# Tuning an antibody against a DUF2004 domain

The antibody covered a patch of a DUF2004 domain-containing protein from Bacillaceae, where strands bearing both nonpolar and acidic side chains meet loops and a short acidic stretch of helix. Every structure and change in binding described here was computed, and none was measured.

Target: MEEFVEWFVHMMKSKFGVEVQPERIGSESTELYHDEIDEALIPPNHLEKLPDPLLFQTLIYIDEEENEWIAGIVINEFSKEWLYIVWLKNGEAVSYSFLD

Starting antibody Fv: VH: QVQLVESGGGVVRPGRSLRLSCAASGFLFLHSDMNWVRQAPGKGLEWVAYIEALKGEKYYRDSVKGRFTISRDDSKNTLYLQMNSLRTEDTAVYYCARDQSPRYFLKFKYPTLEVWGLGTTVTVSS VL: DIVMTQSPLSLSVTPGEPASISCRSSQSLLDSYGFNLLDWYLQKPGHSPQLLIYLASNRYSGVPDRFSGSGSGTEYTLKISRVEAEDVGVYYCMQSIELPPTFGQGTKLEIK

A model of the two together, with the target as the first chain:
Amino acid sequence: MEEFVEWFVHMMKSKFGVEVQPERIGSESTELYHDEIDEALIPPNHLEKLPDPLLFQTLIYIDEEENEWIAGIVINEFSKEWLYIVWLKNGEAVSYSFLD
Amino acid sequence: QVQLVESGGGVVRPGRSLRLSCAASGFLFLHSDMNWVRQAPGKGLEWVAYIEALKGEKYYRDSVKGRFTISRDDSKNTLYLQMNSLRTEDTAVYYCARDQSPRYFLKFKYPTLEVWGLGTTVTVSS
Amino acid sequence: DIVMTQSPLSLSVTPGEPASISCRSSQSLLDSYGFNLLDWYLQKPGHSPQLLIYLASNRYSGVPDRFSGSGSGTEYTLKISRVEAEDVGVYYCMQSIELPPTFGQGTKLEIK
């Protein structure tokens, strides 16, 4: 949990230039099946490279300008490795990363 | 760790009011759509009201419209049900319930009652 | 309001045997995107309801794979491949395609 929050603070600053208050970051873990996923947010050619269901760690922050920022981290259930990251701003995908 | 705890139930006479609270912890309350569902003694489940996250749009079953008000205080992670003009048929255990979360990556946004509270009992009798 | 009708209303099953519960809706629960908006809940004796199946066939996290859901349109089925003692309780289907969401009347499952 602290690892995700620290990573999110760093990435919000370095990637988007947004300063965040760590205590206001929301974080939750969920499982989502491929067929539930909005293809406009996570393309099918990305999903086919990932486990089904996806184990997501999701971080959420609302900045001073009322923009909603979301990072979705897909985690391997067994190894705990981070496989993929999607970033949303105001409900639209703005960045994707596969991790090795 | 996800937890919903209702309070505010009791015994009241018809025509009186009660306010139910639902204290939430262990999840992103601000981003969760929330519901009230009730169960009369020995009966099945009956949906009562629903409030959307963020926008705060509210929806009610017809039999409670104008009498009940659902609301939320996101700073306190608390859901409320204000029940006015209570009737004997409102007698039930009242549950708060969280919709399936997170919905940010999902195709649809319809109620799916993922997490339920323990319930609080409301008895309306003469 | 959409009427949800469950069958049977009561079911007595020998441990290890299969069980099947039906749910029929007065209107189609298929939305414009092809999802069947039908959920299944279990209320164990003395407990709050818990989600089992959503979108007719998706098992909620932590639900054993002996539970399966199927169906489309107006006809839906919950199956338990091998009933265990912990499965006793009342099963409810719920539609969410139209407000108000409505439940079936419940099916009580008991161990024989």
């Amino acid at each position: 949990m602290e690892e995700f929050v620290e990573w999110f603070v760093h990435m919000m600053k370095s990637k988007f230039g947004v300063e965040v208050q760590p205590e206001r970051i929301g974080s939750e873990s969920t499982e989502l099946y491929h067929d539930e996923i909005d293809e406009a947010l996570i393309p099918p050619n990305h999903l086919e490279k990932l486990p089904d269901p996806l184990l997501f760690q999701t971080l959420i922050y609302i900045d001073e300008e009322e923009n909603e920022w979301i990072a979705g981290i897909v985690i391997n259930e067994f190894s705990k490795e981070w496989l993929y990251i999607v970033w949303l701003k105001n409900g639209e995908a703005v960045s994707y990363s596969f991790l090795d | 760790q996800v937890q919903l705890v209702e309070s505010g139930g009791g015994v009241v006479r018809p025509g009186r009011s009660l306010r139910l609270s639902c204290a939430a912890s262990g999840f992103l309350f601000l981003h969760s759509d929330m519901n009230w569902v009730r169960q009369a003694p020995g009966k099945g489940l009956e949906w009562v009201a629903y409030i959307e996250a963020l926008k705060g749009e509210k929806y009610y079953r017809d039999s409670v419209k104008g009498r009940f008000t659902i609301s939320r205080d996101d700073s306190k992670n608390t859901l409320y049900l204000q029940m006015n003009s209570l009737r004997t048929e409102d007698t039930a255990v009242y549950y708060c319930a969280r919709d399936q979360s997170p919905r940010y990556f999902l195709k649809f946004k319809y109620p799916t009652l993922e997490v339920w509270g323990l319930g609080t009992t409301v008895t309306v009798s003469s | 309001d959409i009427v949800m009708t469950q069958s049977p209303l009561s079911l007595s099953v020998t441990p290890g045997e299969p069980a099947s519960i039906s749910c029929r809706s007065s209107q189609s629960l298929l939305d414009s995107y092809g999802f069947n908006l039908l959920d299944w809940y279990l209320q164990k004796p003395g407990h709050s309801p818990q989600l089992l199946i959503y979108l007719a066939s998706n098992r909620y996290s932590g639900v054993p794979d002996r539970f399966s859901g199927s169906g489309s349109g107006t006809e839906y089925t919950l199956k338990i491949s091998r009933v265990e003692a912990e499965d006793v309780g009342v099963y409810y289907c719920m539609q969410s395609i139209e407000l108000p969401p409505t439940f079936g009347q419940g099916t009580k499952l008991e161990i024989k």

H: and L: mark the antibody's heavy and light chains, and target residues have no prefix. Numbering runs sequentially along each chain.

## Contacts with the target's glutamates

The first mutant carried H:H31F in CDR-H1, where the histidine lay against I60, I62 and E68 and hydrogen-bonded to E68. Predicted binding was about the same. Phenylalanine kept only the isoleucine contacts, suggesting that the hydrogen bond was dispensable. The substitution was not kept.

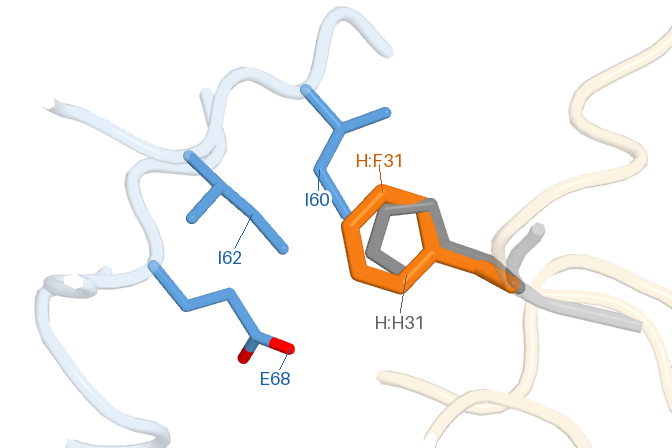
H:H31F beside I60, I62 and E68, with the old side chain gray, the new one orange and target residues blue. Only one of the repeated predictions is pictured each time, with dashes for its possible hydrogen bonds; some don't hold up in repeat predictions, and the text doesn't count them.

H:R98Y replaced a CDR-H3 arginine that formed a salt bridge with E28. This mutant was a poorer predicted binder than the start. It could not be placed reliably on the target, but losing the positive charge opposite a glutamate is a plausible cause.

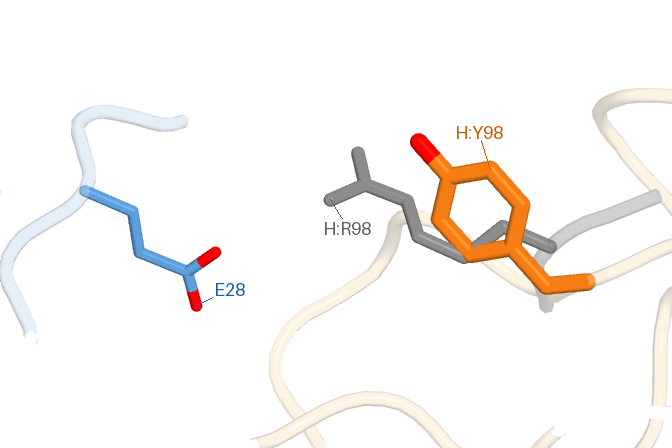
H:R98Y with target residue E28.

L:Y54H and L:S61E were tried together. The framework tyrosine rested on E36 and hydrogen-bonded to it, while the CDR-L2 serine grazed E31. The pair made a poorer predicted binder than the start, with an uncertain pose. Histidine may have fallen short of E36, or the new glutamate may have repelled E31.

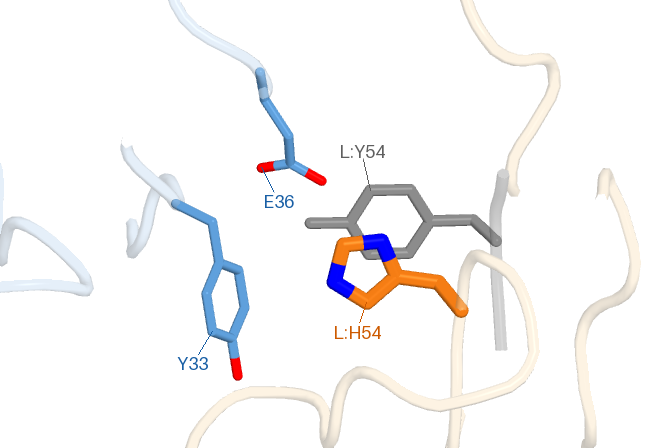
L:Y54H near Y33 and E36.

## Heavy-chain loops over the helix and strands

H:L106V shortened a CDR-H3 side chain that sat against L32 and E36. The result was a better predicted binder and became the best design so far. Valine kept both contacts, and H:R103 gained a salt bridge to E36, although H:H31 lost its packing on I60 and E68, and L:N58 its hydrogen bond to E36. The smaller side chain may have let the loop settle more comfortably.

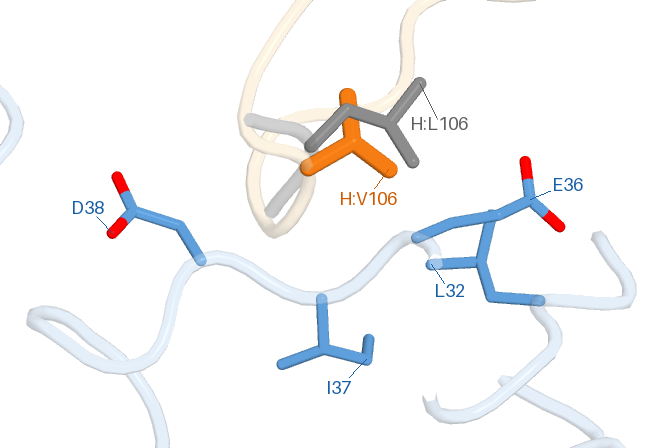
H:L106V among L32, E36, I37 and D38.

On that background, H:F27Y added a hydroxyl to a CDR-H1 ring that only brushed E28. The mutant was a comparable predicted binder and was set aside. Tyrosine lay against I25 and G26, contacts that apparently brought no net benefit.

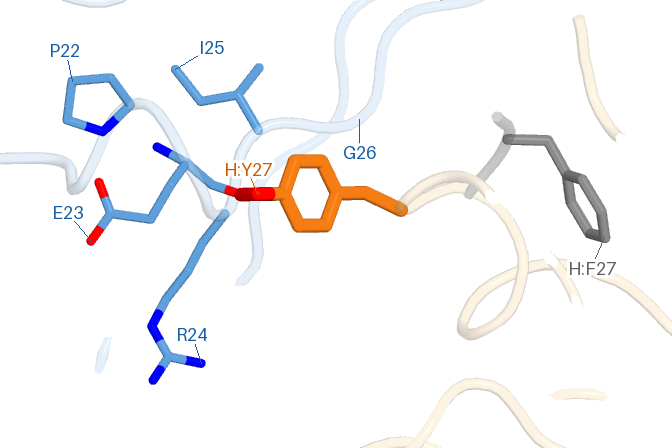
H:F27Y near R24, I25 and G26, with the old binder laid onto the new pose.

H:R103I replaced the CDR-H3 arginine that leaned on L32 and paired with E36. Predicted binding hardly moved, and arginine stayed. Isoleucine found no lasting contact, and H:K107 lost touch with I37. The salt bridge therefore seems unlikely to explain the earlier gain from valine by itself.

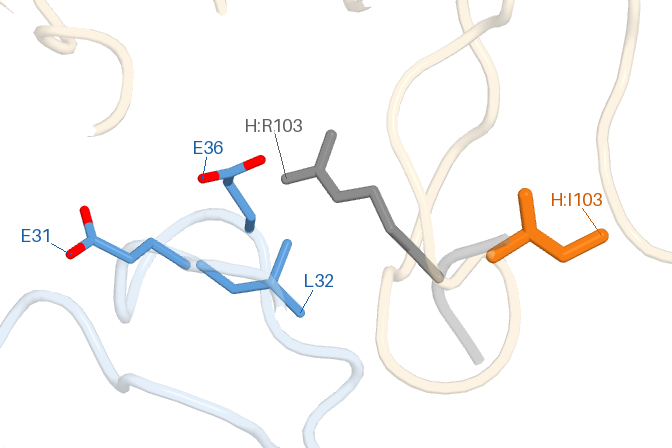
H:R103I beside E31, L32 and E36.

H:Y104F removed the hydroxyl from a CDR-H3 ring resting on I60 and I70. This gave a better predicted binder, and the substitution joined H:L106V in the best design so far. Phenylalanine kept both isoleucines and added T58, while H:H31 regained I60. This largely nonpolar strand surface probably suited a ring with no polar group to accommodate.

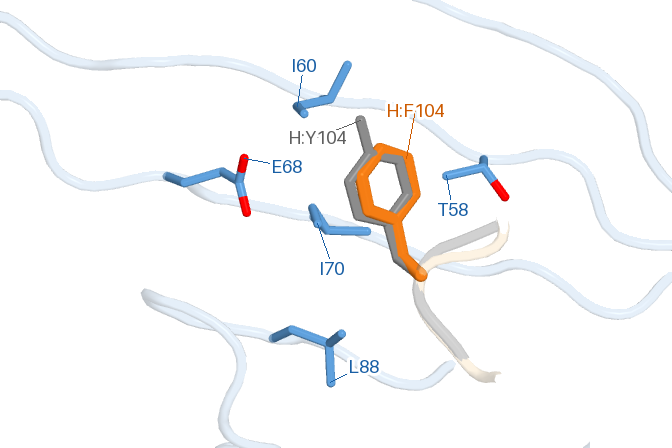
H:Y104F with T58, I60, E68, I70 and L88.

The next mutant combined H:H31L, at a histidine touching I60, with H:V106L, at the valine against L32 and E36. It was a far poorer predicted binder than the best design so far. No dependable pose emerged, and this mutant alone could not separate the two substitutions.

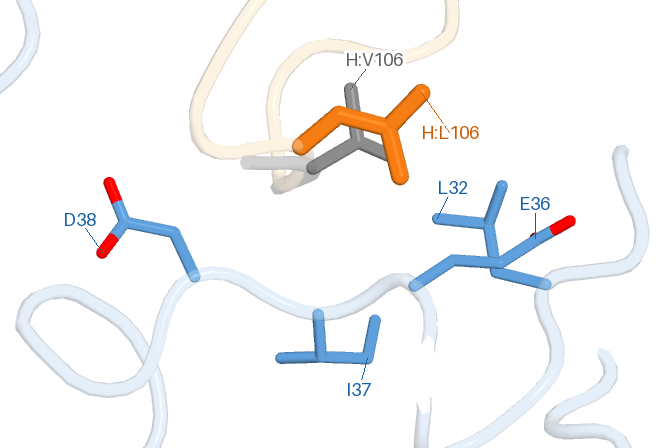
H:V106L of the double mutant, near L32, E36, I37 and D38.

H:V106L was then made alone, again replacing the valine on L32 and E36. This too was a far poorer predicted binder, so the leucine could account for the preceding loss without H:H31L. It touched the same residues as valine, but H:F105 lost I70, while H:H31 gained a hydrogen bond to E68. The extra bulk may have unsettled the neighboring ring, showing why a substitution's surroundings deserve as much attention as its own contacts.

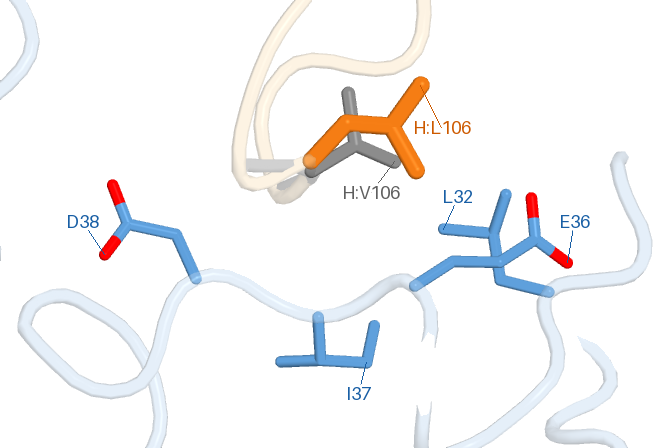
H:V106L alone, near L32, E36, I37 and D38.

## CDR-H3 and the adjoining light chain

H:R103S and H:K107N removed two positive charges. The arginine touched L32, hydrogen-bonded to the E31 backbone and paired with E36. The lysine lay along I37 and D38 and shared a backbone hydrogen bond with E36. A poorer predicted binder resulted. Serine kept only L32, and asparagine only D38. Since isoleucine had been tolerated at H:103, suspicion falls on H:K107N or on the combined loss of charge, though neither was isolated.

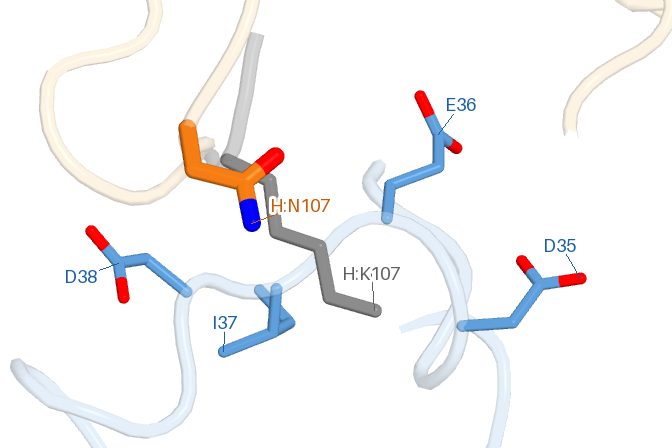
H:K107N beside D35, E36, I37 and D38.

H:P102A, at a proline skimming E28, was paired with H:F105D. That phenylalanine nestled among L32, I42, F56, I70, G72, V86 and L88, and its backbone hydrogen-bonded to that of D38. The mutant was a far poorer predicted binder, and its placement was unresolved. Burying a carboxylate in a hydrophobic pocket is costly and was the likely cause, although losing the rigid proline may have contributed.

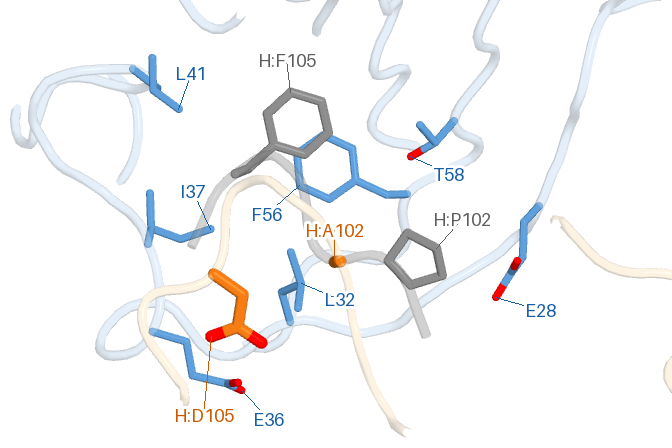
H:F105D and H:P102A laid onto the earlier design's pose, with target residues including E28, L32 and F56.

H:Y110R exchanged a CDR-H3 tyrosine that had only glancing contact with E36. The mutant was a poorer predicted binder. Arginine made equally slight contact and formed no salt bridge, so the contacts do not explain the loss.

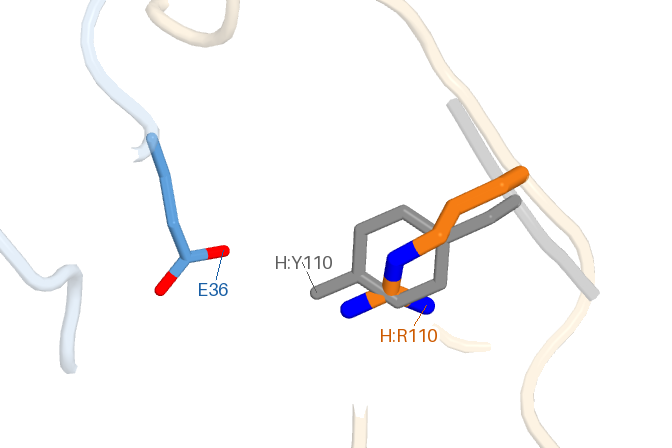
H:Y110R with target residue E36.

H:S101K, at a serine lightly touching E28 and T30, came with H:F105H at the pocket phenylalanine. Together they produced a far poorer predicted binder. Lysine found no stable partner. Histidine touched L32 and hydrogen-bonded to E36, giving up the rest of the pocket and the D38 backbone bond. Among other shifts, H:R103 traded E36 for E68. The more polar ring probably suited the pocket badly, though the lysine's share is unknown.

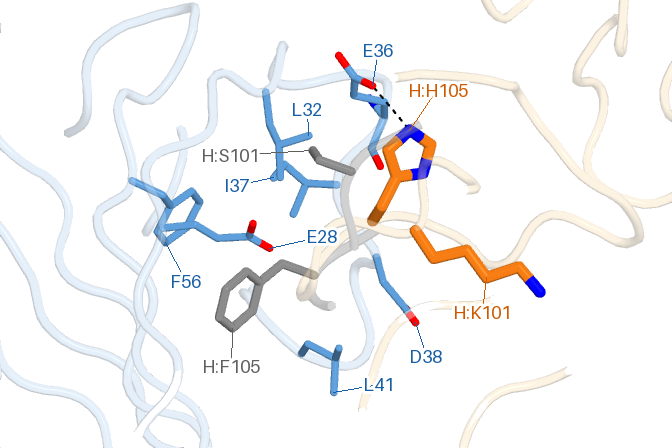
H:F105H and H:S101K with target residues including E28, L32, E36 and F56.

H:F105L changed only the pocket residue, keeping it hydrophobic. It yielded a poorer predicted binder than the best design so far. Leucine held the D38 backbone bond and touched T30, L32 and F56, but no longer reached I42, I70, G72, V86 or L88. Despite some new contacts elsewhere, H:R103 lost L32 and E36, and H:F104 lost I60. The pocket seemed to need size and shape as well as nonpolar character.

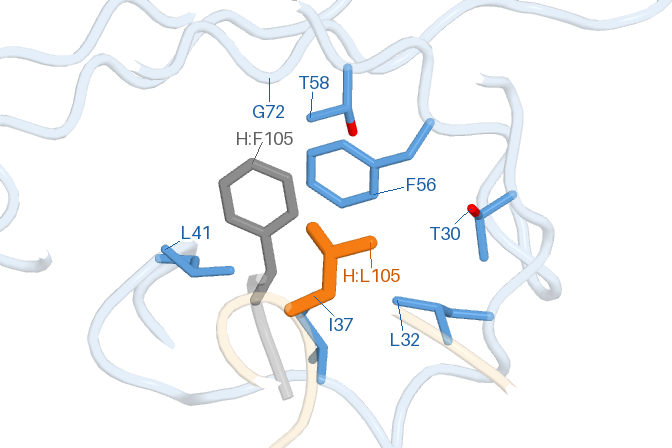
H:F105L among target residues including T30, L32, F56 and G72.

H:P102H was combined with L:N58H in CDR-L2. The proline grazed E28, and the asparagine rested on Y33. This mutant was a better predicted binder, and both substitutions were kept. L:H58 lay against Y33 and E36 and hydrogen-bonded to D35, whereas H:H102 only brushed E28 and T30. H:K107 gained a hydrogen bond to the D35 backbone, and H:L28 lost I60. Closer engagement of the acidic helix may explain the gain, but neither substitution was tested alone.

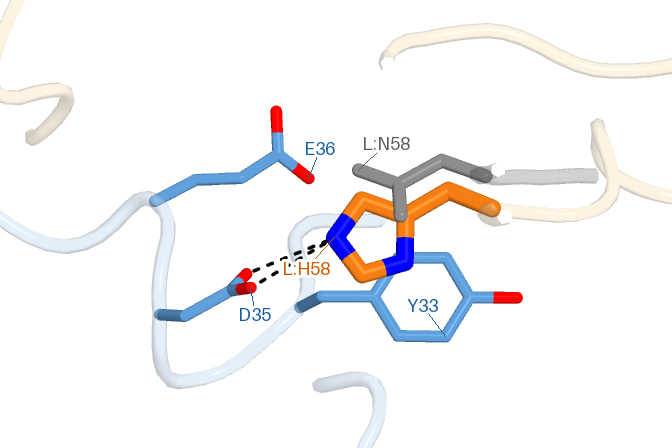
L:N58H beside Y33, D35 and E36.

## The whole interface

The best design overall carried H:P102H, H:Y104F, H:L106V and L:N58H. It was a far better predicted binder than the start, with an interface modelled at moderate confidence.

Final antibody Fv: VH: QVQLVESGGGVVRPGRSLRLSCAASGFLFLHSDMNWVRQAPGKGLEWVAYIEALKGEKYYRDSVKGRFTISRDDSKNTLYLQMNSLRTEDTAVYYCARDQSHRFFVKFKYPTLEVWGLGTTVTVSS VL: DIVMTQSPLSLSVTPGEPASISCRSSQSLLDSYGFNLLDWYLQKPGHSPQLLIYLASHRYSGVPDRFSGSGSGTEYTLKISRVEAEDVGVYYCMQSIELPPTFGQGTKLEIK

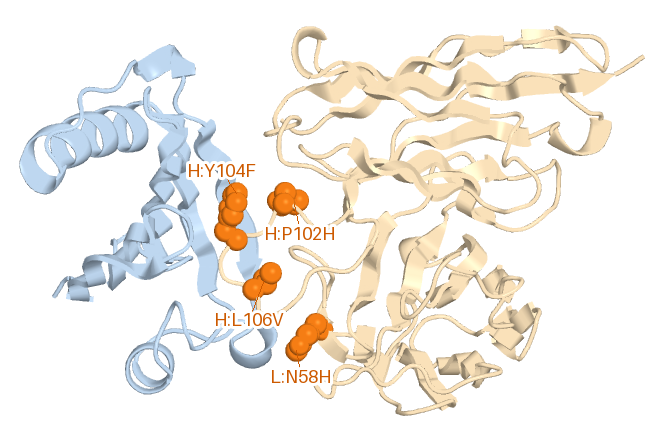
The final complex, with the target pale blue, the binder pale orange and side chains that differ from the start as orange spheres.

The predictions favored a nonpolar core in CDR-H3: phenylalanine at H:104 over T58, I60 and I70, phenylalanine at H:105 filling the pocket around F56, and a compact valine at H:106 against L32. Around it, they favored polar partners for the target's acids, with H:R98 opposite E28 and with L:Y54, L:H58 and the H:K107 backbone along D35 and E36. Support for those last three, and for H:H102, came only from paired substitutions.

The predictions argued against a smaller or polar residue at H:105, leucine at H:106 and tyrosine in place of H:R98. Nor did they reward positive charge simply because the target was acidic, since arginine was dispensable at H:103 and unfavorable at H:110.